Student: An isoleucine on a strand of the target lies amid this binding site. The target is ribosomal protein S17 from Pseudogymnoascus, and the binder is a nanobody.

Target: MSAPQSRVINAVVLTAGLMQKTVKVRIGGQKWNKHVRKYFNYPQTVLVHDPRSSLRAGDIIEISSGWRVSKSVRHVVSRIIAPFGEPIEARPSVMTEVERLEERRLKKEAKQLRRAKIGTEEKIEENA

Starting binder: EVQLVESGGGLVQAGGSLRLSCVASGITISNSIMAWYRQPPGNERDWVATIRGGRTYYADSVKGRFTVSRDNAKNTLYLQMNSLEPEDTATYYCWDLNFNIWGQGTLVTVSS

The predicted pose of the binder on its target:
């Protein structure tokens, strides 16, 4: 119970621009080494959704878990803590949770419209 | 084993100053990315300041009033807080990115 109660996850961006709207980040960690009998840092790598491509390699960021985009992408950026190189003002703004929810809603609506259109076209073809 | 312990919190009047300390044990902080966060009563934890190498970064709400620094010989991270306001009332937490660990926090109360 010594850990903070909020779900704050911090990471360093390892690569950006190699995947569309996805960055690879390093999350810190620790692991016991029985041979030397001490803890060592044990970083883990995860993929993070970056919907406006706001992140650059070397950035220190906050990420939120529980935002599933795909099988492999379960985190999303919530804030840039320490920009590397390009200042925050020169970048696309980090998408807020409200904005992300709205984007997801609009994409769902657009997908439903496309599927309805495909179904209508199939009906016309069958009747012809 | 690996531990961060904050201290220096307390009750202070608005306009006053405090210096928080975060002593690390089981790790060496000299090359780590270190940060201070705070959690106001009833609110989520919020970022305050970060030190990375020789560079420091601050949230807009504390810029110019707070200074983060590191004493490598004492393996200690500091947060100098000046011109304190009641809105600075929070539990302050130290964080190390490399080991991804948090301290237990130290309470700062700023009275008007």
């Amino acid at each position: 119970m010594s850990a903070p109660q909020s779900r704050v996850i911090n990471a360093v961006v390892l690569t950006a621009g190699l995947m569309q709207k996805t960055v690879k980040v390093r999350i810190g960690g620790q692991k016991w080494n029985k041979h030397v009998r001490k803890y060592f840092n044990y970083p883990q790598t995860v993929l993070v959704h970056d919907p406006r491509s706001s992140l650059r390699a070397g950035d220190i960021i906050e990420i939120s878990s529980g935002w599933r985009v795909s099988k492999s992408v379960r985190h999303v950026v919530s804030r840039i803590i320490a920009p590397f190189g390009e200042p925050i003002e020169a970048r696309p703004s980090v998408m807020t949770e409200v904005e992300r929810l709205e984007e997801r809603r609009l994409k769902k609506e657009a997908k439903q419209l496309r599927r309805a259109k495909i179904g209508t076209e199939e009906k016309i073809e069958e009747n012809a | 084993e690996v531990q961060l312990v904050e201290s220096g919190g307390g009750l202070v009047q608005a306009g006053g100053s405090l210096r928080l300390s975060c002593v690390a044990s089981g790790i060496t902080i000299s090359n780590s990315i270190m940060a201070w966060y705070r959690q106001p009563p009833g609110n989520e934890r919020d970022w305050v300041a970060t030190i990375r190498g020789g560079r420091t970064y601050y949230a807009d709400s504390v810029k110019g009033r707070f200074t983060v620094s590191r004493d490598n010989a004492k393996n200690t991270l500091y947060l100098q807080m000046n011109s304190l306001e009641p809105e600075d009332t929070a539990t302050y937490y130290c964080w190390d990115l490399n080991f991804n660990i948090w301290g237990q926090g130290t309470l700062v109360t700023v009275s008007s």

How do they meet?

Tutor: Every structure and outcome here is a model's prediction, with no binding measurements behind it. Numbering runs sequentially along each chain, without an antibody scheme. That isoleucine, target Ile60, meets binder Ile33 in CDR1 and Arg52 in CDR2. CDR3 runs along target Gly28 to Gln30, and the framework also makes contacts.

Student: What does the binder mutation Leu97Asn do?

Tutor: It scores level with the start, which remains the incumbent, our best design so far. Leucine in CDR3 touches target Val12. With asparagine the binder's placement is uncertain, so contacts cannot explain the tie.

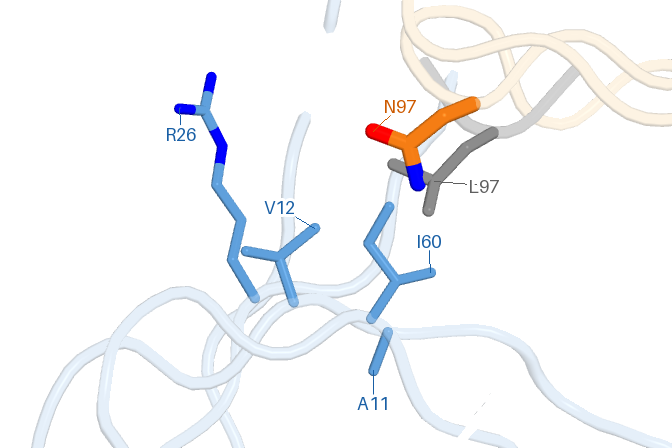
Leu97Asn, with the old side chain gray, the new one orange, and target residues including Val12 and Ile60 blue. Dashes in these pictures mark polar contacts in a single prediction; some don't hold up in repeat predictions, and the text doesn't count them.

Student: And Ile33Arg?

Tutor: The calculation disfavors it. No reliable pose emerges; a long, charged side chain probably suits the hydrophobic contact with target Ile60 poorly.

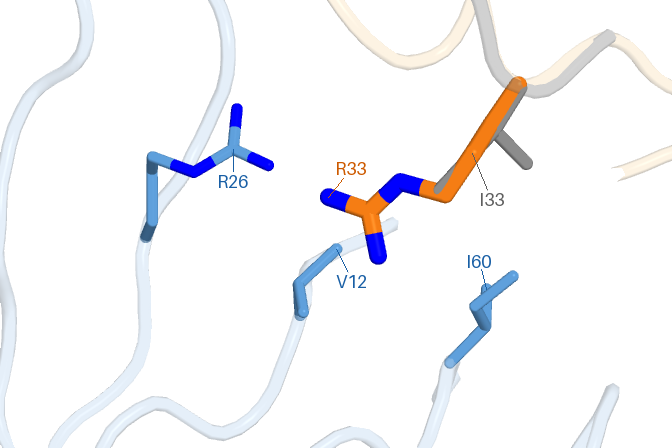
Ile33Arg overlaid on the earlier pose, near target Val12, Arg26 and Ile60.

Student: What about Asn98Lys?

Tutor: It scores far above the incumbent and replaces it. Asparagine's backbone hydrogen bond to target Gly29 gives way to a glancing contact with target Asn41, and binder Phe99 leaves target Phe40 and Asn41. However, binder Trp47 gains target Arg79, while binder Thr50 packs against target Ile81 and bonds to its backbone. The benefit may therefore be indirect.

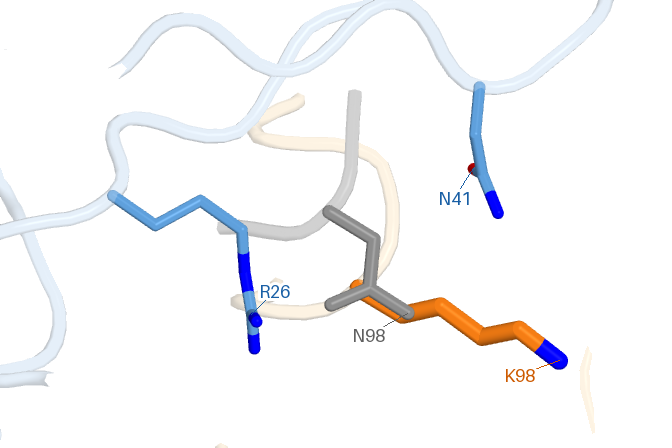
Asn98Lys beside target Arg26 and Asn41.

Student: How does Phe99Trp fare?

Tutor: The predicted effect is strongly negative. Phenylalanine rests on target Gln30; the larger ring also reaches Tyr39, Phe40 and Asn41. But the binder shifts, losing packing on target Glu62 and Ala82 and the bond to Ile81, which may outweigh the gains.

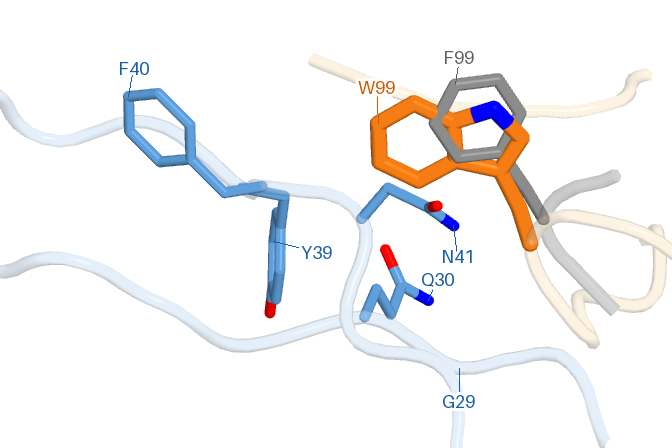
Phe99Trp with target Gln30, Tyr39, Phe40 and Asn41.

Student: Thr50Phe, Arg52Tyr and Leu97Ile together?

Tutor: By the model, this design is much less likely to bind, and its pose is unresolved. Binder Thr50 and Arg52 normally hydrogen-bond to target backbone, and Leu97 now touches target Ile60. Bulky rings might disrupt those bonds, but no mutation can be singled out.

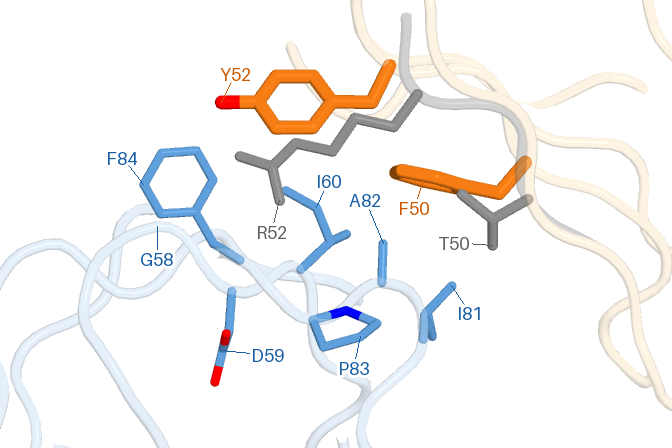
Arg52Tyr and Thr50Phe near target Gly58, Ile60 and Ile81.

Student: What about Arg52Thr, Tyr57Arg and Phe99Tyr?

Tutor: They score far below the incumbent. The short threonine only grazes target Ala82, lacking arginine's bonds to the Gly58 and Ala82 backbones. Binder Arg57 keeps target Pro83 but trades Ala82 for Ile88, and binder Tyr99 merely brushes target Gly29 and Gln30. Any of these could contribute.

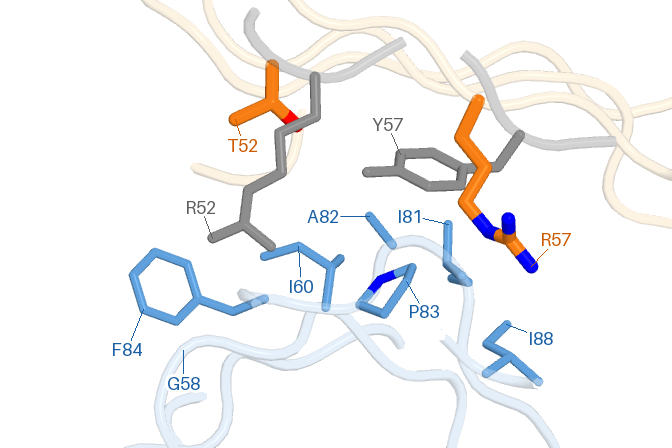
Arg52Thr and Tyr57Arg with target Gly58, Ala82, Pro83 and Ile88.

Student: And Tyr57Leu alone?

Tutor: It is heavily disfavored, with no dependable pose. In CDR2, tyrosine lies against target Ala82 and Pro83. Aromatic rings often stack well on proline, which leucine may be unable to imitate.

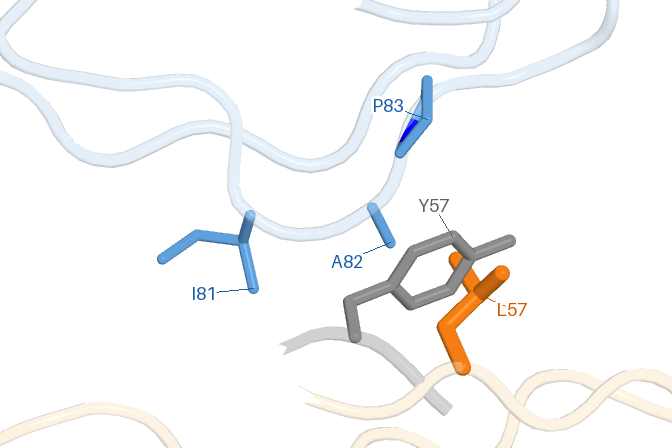
Tyr57Leu beside target Ala82 and Pro83.

Student: Tyr57Ser?

Tutor: It also scores far below, and the model cannot settle on a placement. Serine offers a hydroxyl without a ring, again suggesting that the ring matters against target Pro83.

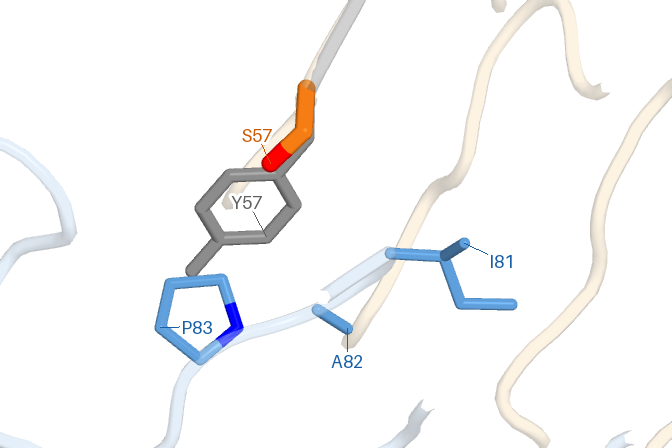
Tyr57Ser overlaid on the earlier pose, beside target Ala82 and Pro83.

Student: What happens with Leu97Phe?

Tutor: Predicted binding becomes much less likely. The side chain leaves target Ile60 for Ala11, Val12, Arg26 and Ile27. Its CDR3 neighbors gain contacts, but binder Tyr37 and Thr50 lose their bonds to target Glu62 and Ile81. The extra bulk may unseat those distant contacts.

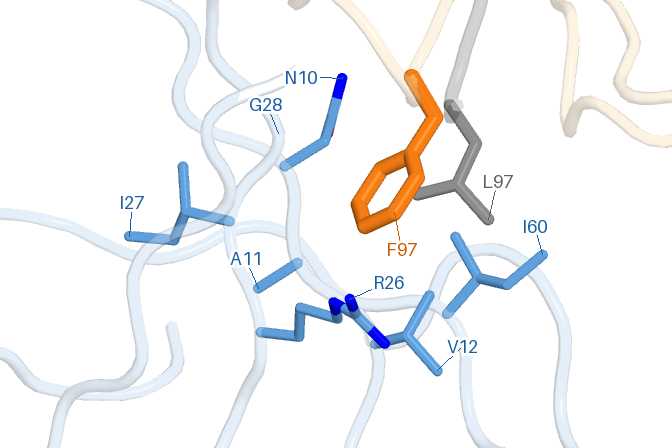
Leu97Phe among target Ala11, Val12, Arg26, Ile27 and Ile60.

Student: And Asn100Leu?

Tutor: The calculation strongly disfavors it and leaves the pose uncertain. Asparagine sits against target Gly28 and hydrogen-bonds to its backbone. Leucine's side chain cannot make that bond, a plausible cause.

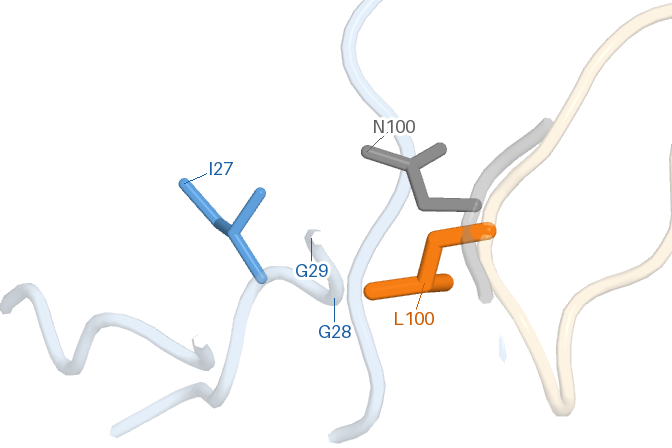
Asn100Leu overlaid on the earlier pose, near target Gly28.

Student: How about Ile33Val?

Tutor: The predicted effect is positive, so it joins Asn98Lys in the incumbent. Valine keeps the hydrophobic contact with target Ile60, and binder Tyr93 gains target Pro4. A smaller side chain may let the surfaces settle together.

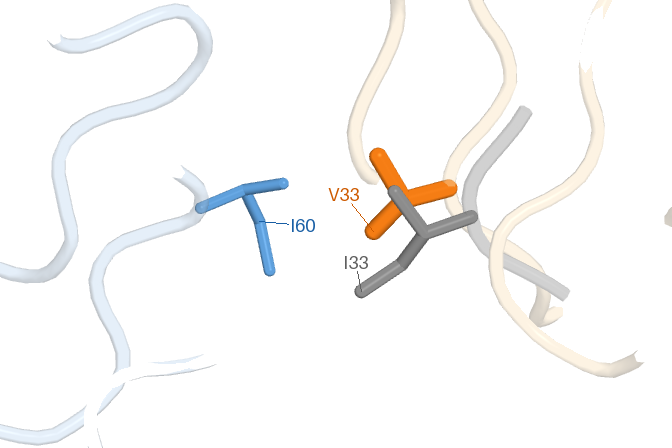
Ile33Val beside target Ile60.

Student: Arg52Asn, Tyr57Asn and Asn100His?

Tutor: That design scores far below the incumbent and has no trustworthy pose. It replaces side chains that engage target Gly58, Pro83 and Gly28, so the damage cannot be apportioned.

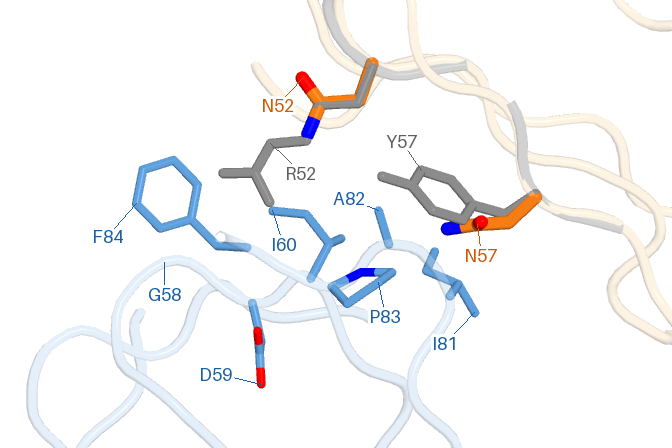
Arg52Asn and Tyr57Asn overlaid on the earlier pose, near target Gly58, Ile60 and Pro83.

Student: What does Thr28Asp do?

Tutor: Its predicted effect is about neutral, and the incumbent stays. Neither residue at this CDR1 position contacts the target consistently. Binder Tyr93 loses target Pro4, apparently at little cost.

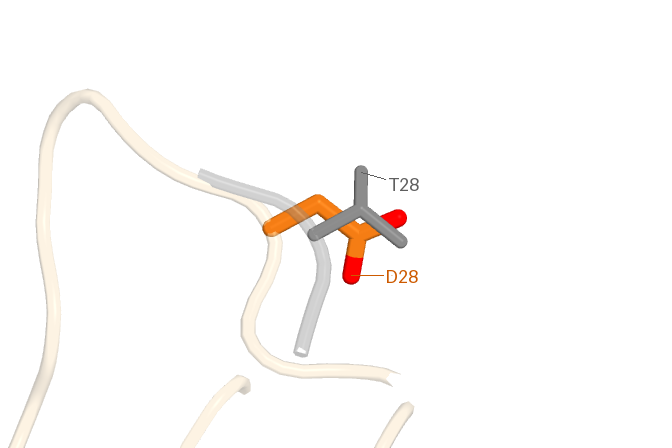
Thr28Asp, with no target residue close enough to draw.

Student: And Thr28Asp with Thr56Pro and Phe99Trp?

Tutor: They score about level and are not kept. Binder positions 28 and 56 make no steady contact before or after. Tryptophan packs against target Gln30, Phe40 and Asn41, a patch phenylalanine only skims. Binder Lys98 gains a backbone bond to target Asn41, while binder Trp95 loses target Ile60, perhaps offsetting the gains.

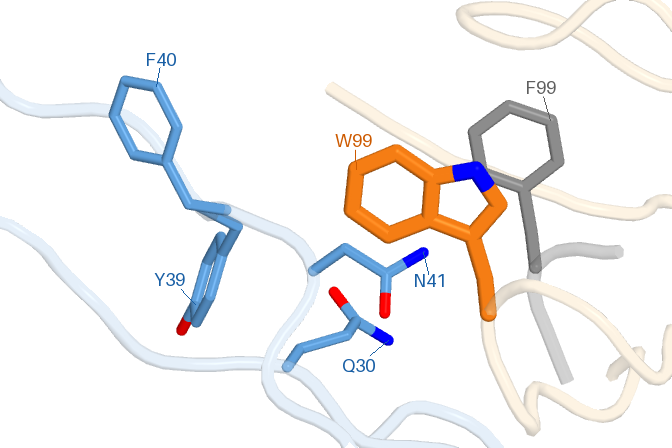
Phe99Trp near target Gln30, Phe40 and Asn41.

Student: What about Thr28Asp with Ile29Phe and Phe99Trp?

Tutor: The calculation favors this design, and it becomes the incumbent. Tryptophan again covers target Gln30, Phe40 and Asn41, and the backbone of binder Lys98 bonds to target Gly29 and Asn41. Binder Val33, Thr50 and Arg52 lose packing on target Ile60, Ile81 and Ala82, respectively. Binder positions 28 and 29 have no steady contact in either form. Ile29Phe might reshape the loops indirectly, but it is never isolated.

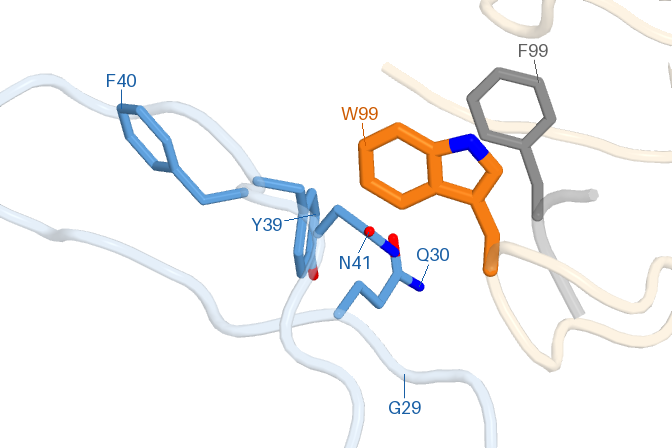
Phe99Trp with target Gly29, Gln30, Phe40 and Asn41.

Student: Tyr57Ile, Trp95Phe and Asn100Thr?

Tutor: Their predicted effect is strongly negative, with no clear placement. The original residues rest on target Pro83, Asn10 and Gly28, respectively. Positions 57 and 100 are sensitive individually, so Trp95Phe's share is unknown.

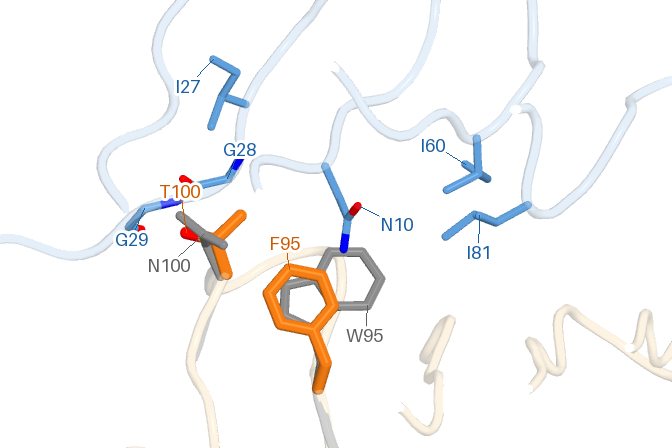
Asn100Thr and Trp95Phe overlaid on the earlier pose, near target Asn10 and Gly28.

Student: How do Thr50Ser, Arg52Lys and Tyr57Gly fare?

Tutor: They score far below the incumbent, and the pose is unreliable. Serine and lysine retain the hydroxyl and charge used near target Ile81 and Gly58, but glycine removes the ring lying on Pro83, which might be enough.

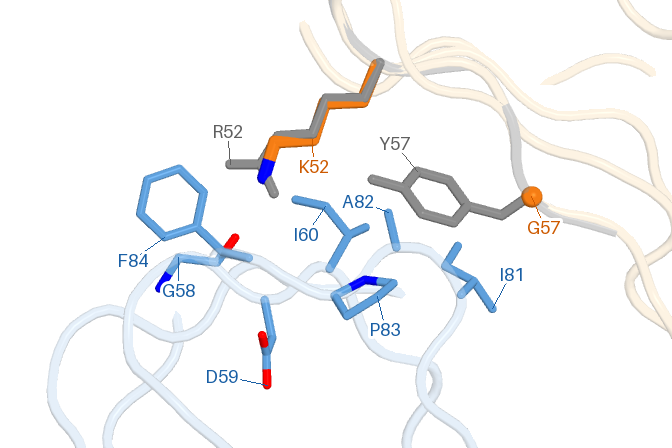
Arg52Lys and Tyr57Gly overlaid on the earlier pose, near target Gly58 and Pro83.

Student: And Thr50Val, Arg52Asn and Tyr57Leu?

Tutor: The model finds binding much less likely and gives no convincing pose. Valine lacks the hydroxyl for bonding to target Ile81, and asparagine may fall short of target Gly58. Tyr57Leu is already heavily disfavored alone.

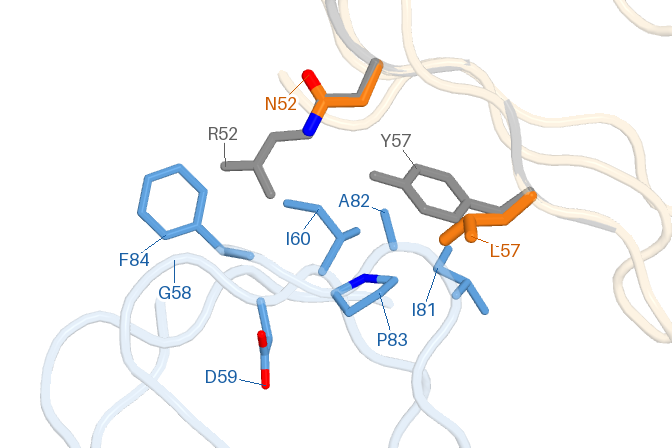
Arg52Asn and Tyr57Leu overlaid on the earlier pose, near target Gly58, Ile81 and Pro83.

Student: Which design is best overall?

Tutor: The one carrying Thr28Asp, Ile29Phe, Ile33Val, Asn98Lys and Phe99Trp. It scores far above the start, with a confidently predicted interface.

Final binder: EVQLVESGGGLVQAGGSLRLSCVASGIDFSNSVMAWYRQPPGNERDWVATIRGGRTYYADSVKGRFTVSRDNAKNTLYLQMNSLEPEDTATYYCWDLKWNIWGQGTLVTVSS

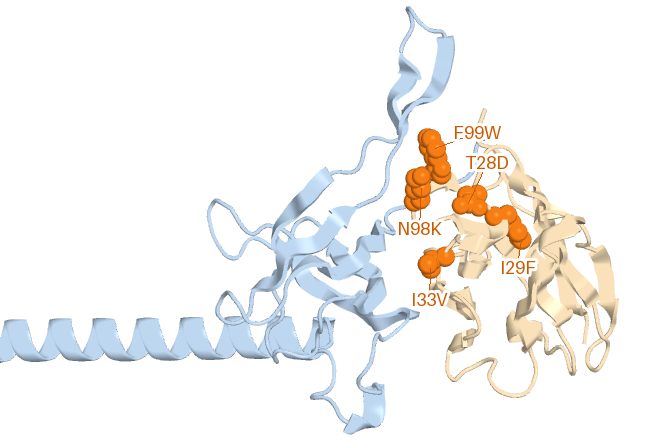
The final complex, with the target pale blue, the binder pale orange and the mutated side chains as orange spheres.

Student: So what does this target want from a binder?

Tutor: The predictions favor polar side chains that bond to its exposed backbone: binder Thr50 to target Ile81, Arg52 to Gly58, and Asn100 to Gly28, though only the last is changed alone. They also favor binder Tyr57's ring on target Ala82 and Pro83, and modest aliphatic residues at binder 33 and 97, near target Ile60.

The unchanged framework contributes too: binder Tyr37 bonds to target Asn10 and Glu62, binder Trp47 covers target Arg79 and Ile81, and binder Glu44 and Asp46 form salt bridges with target Arg7 and Arg79.

In CDR3, lysine is strongly favored over asparagine at 98. Tryptophan at 99 depends on context: it is heavily disfavored in an earlier design, yet present in the best. The predictions argue against arginine at binder 33, phenylalanine at 97, leucine at 100 and losing the ring at 57. Extra local packing seems a poor trade when it costs hydrogen bonds elsewhere.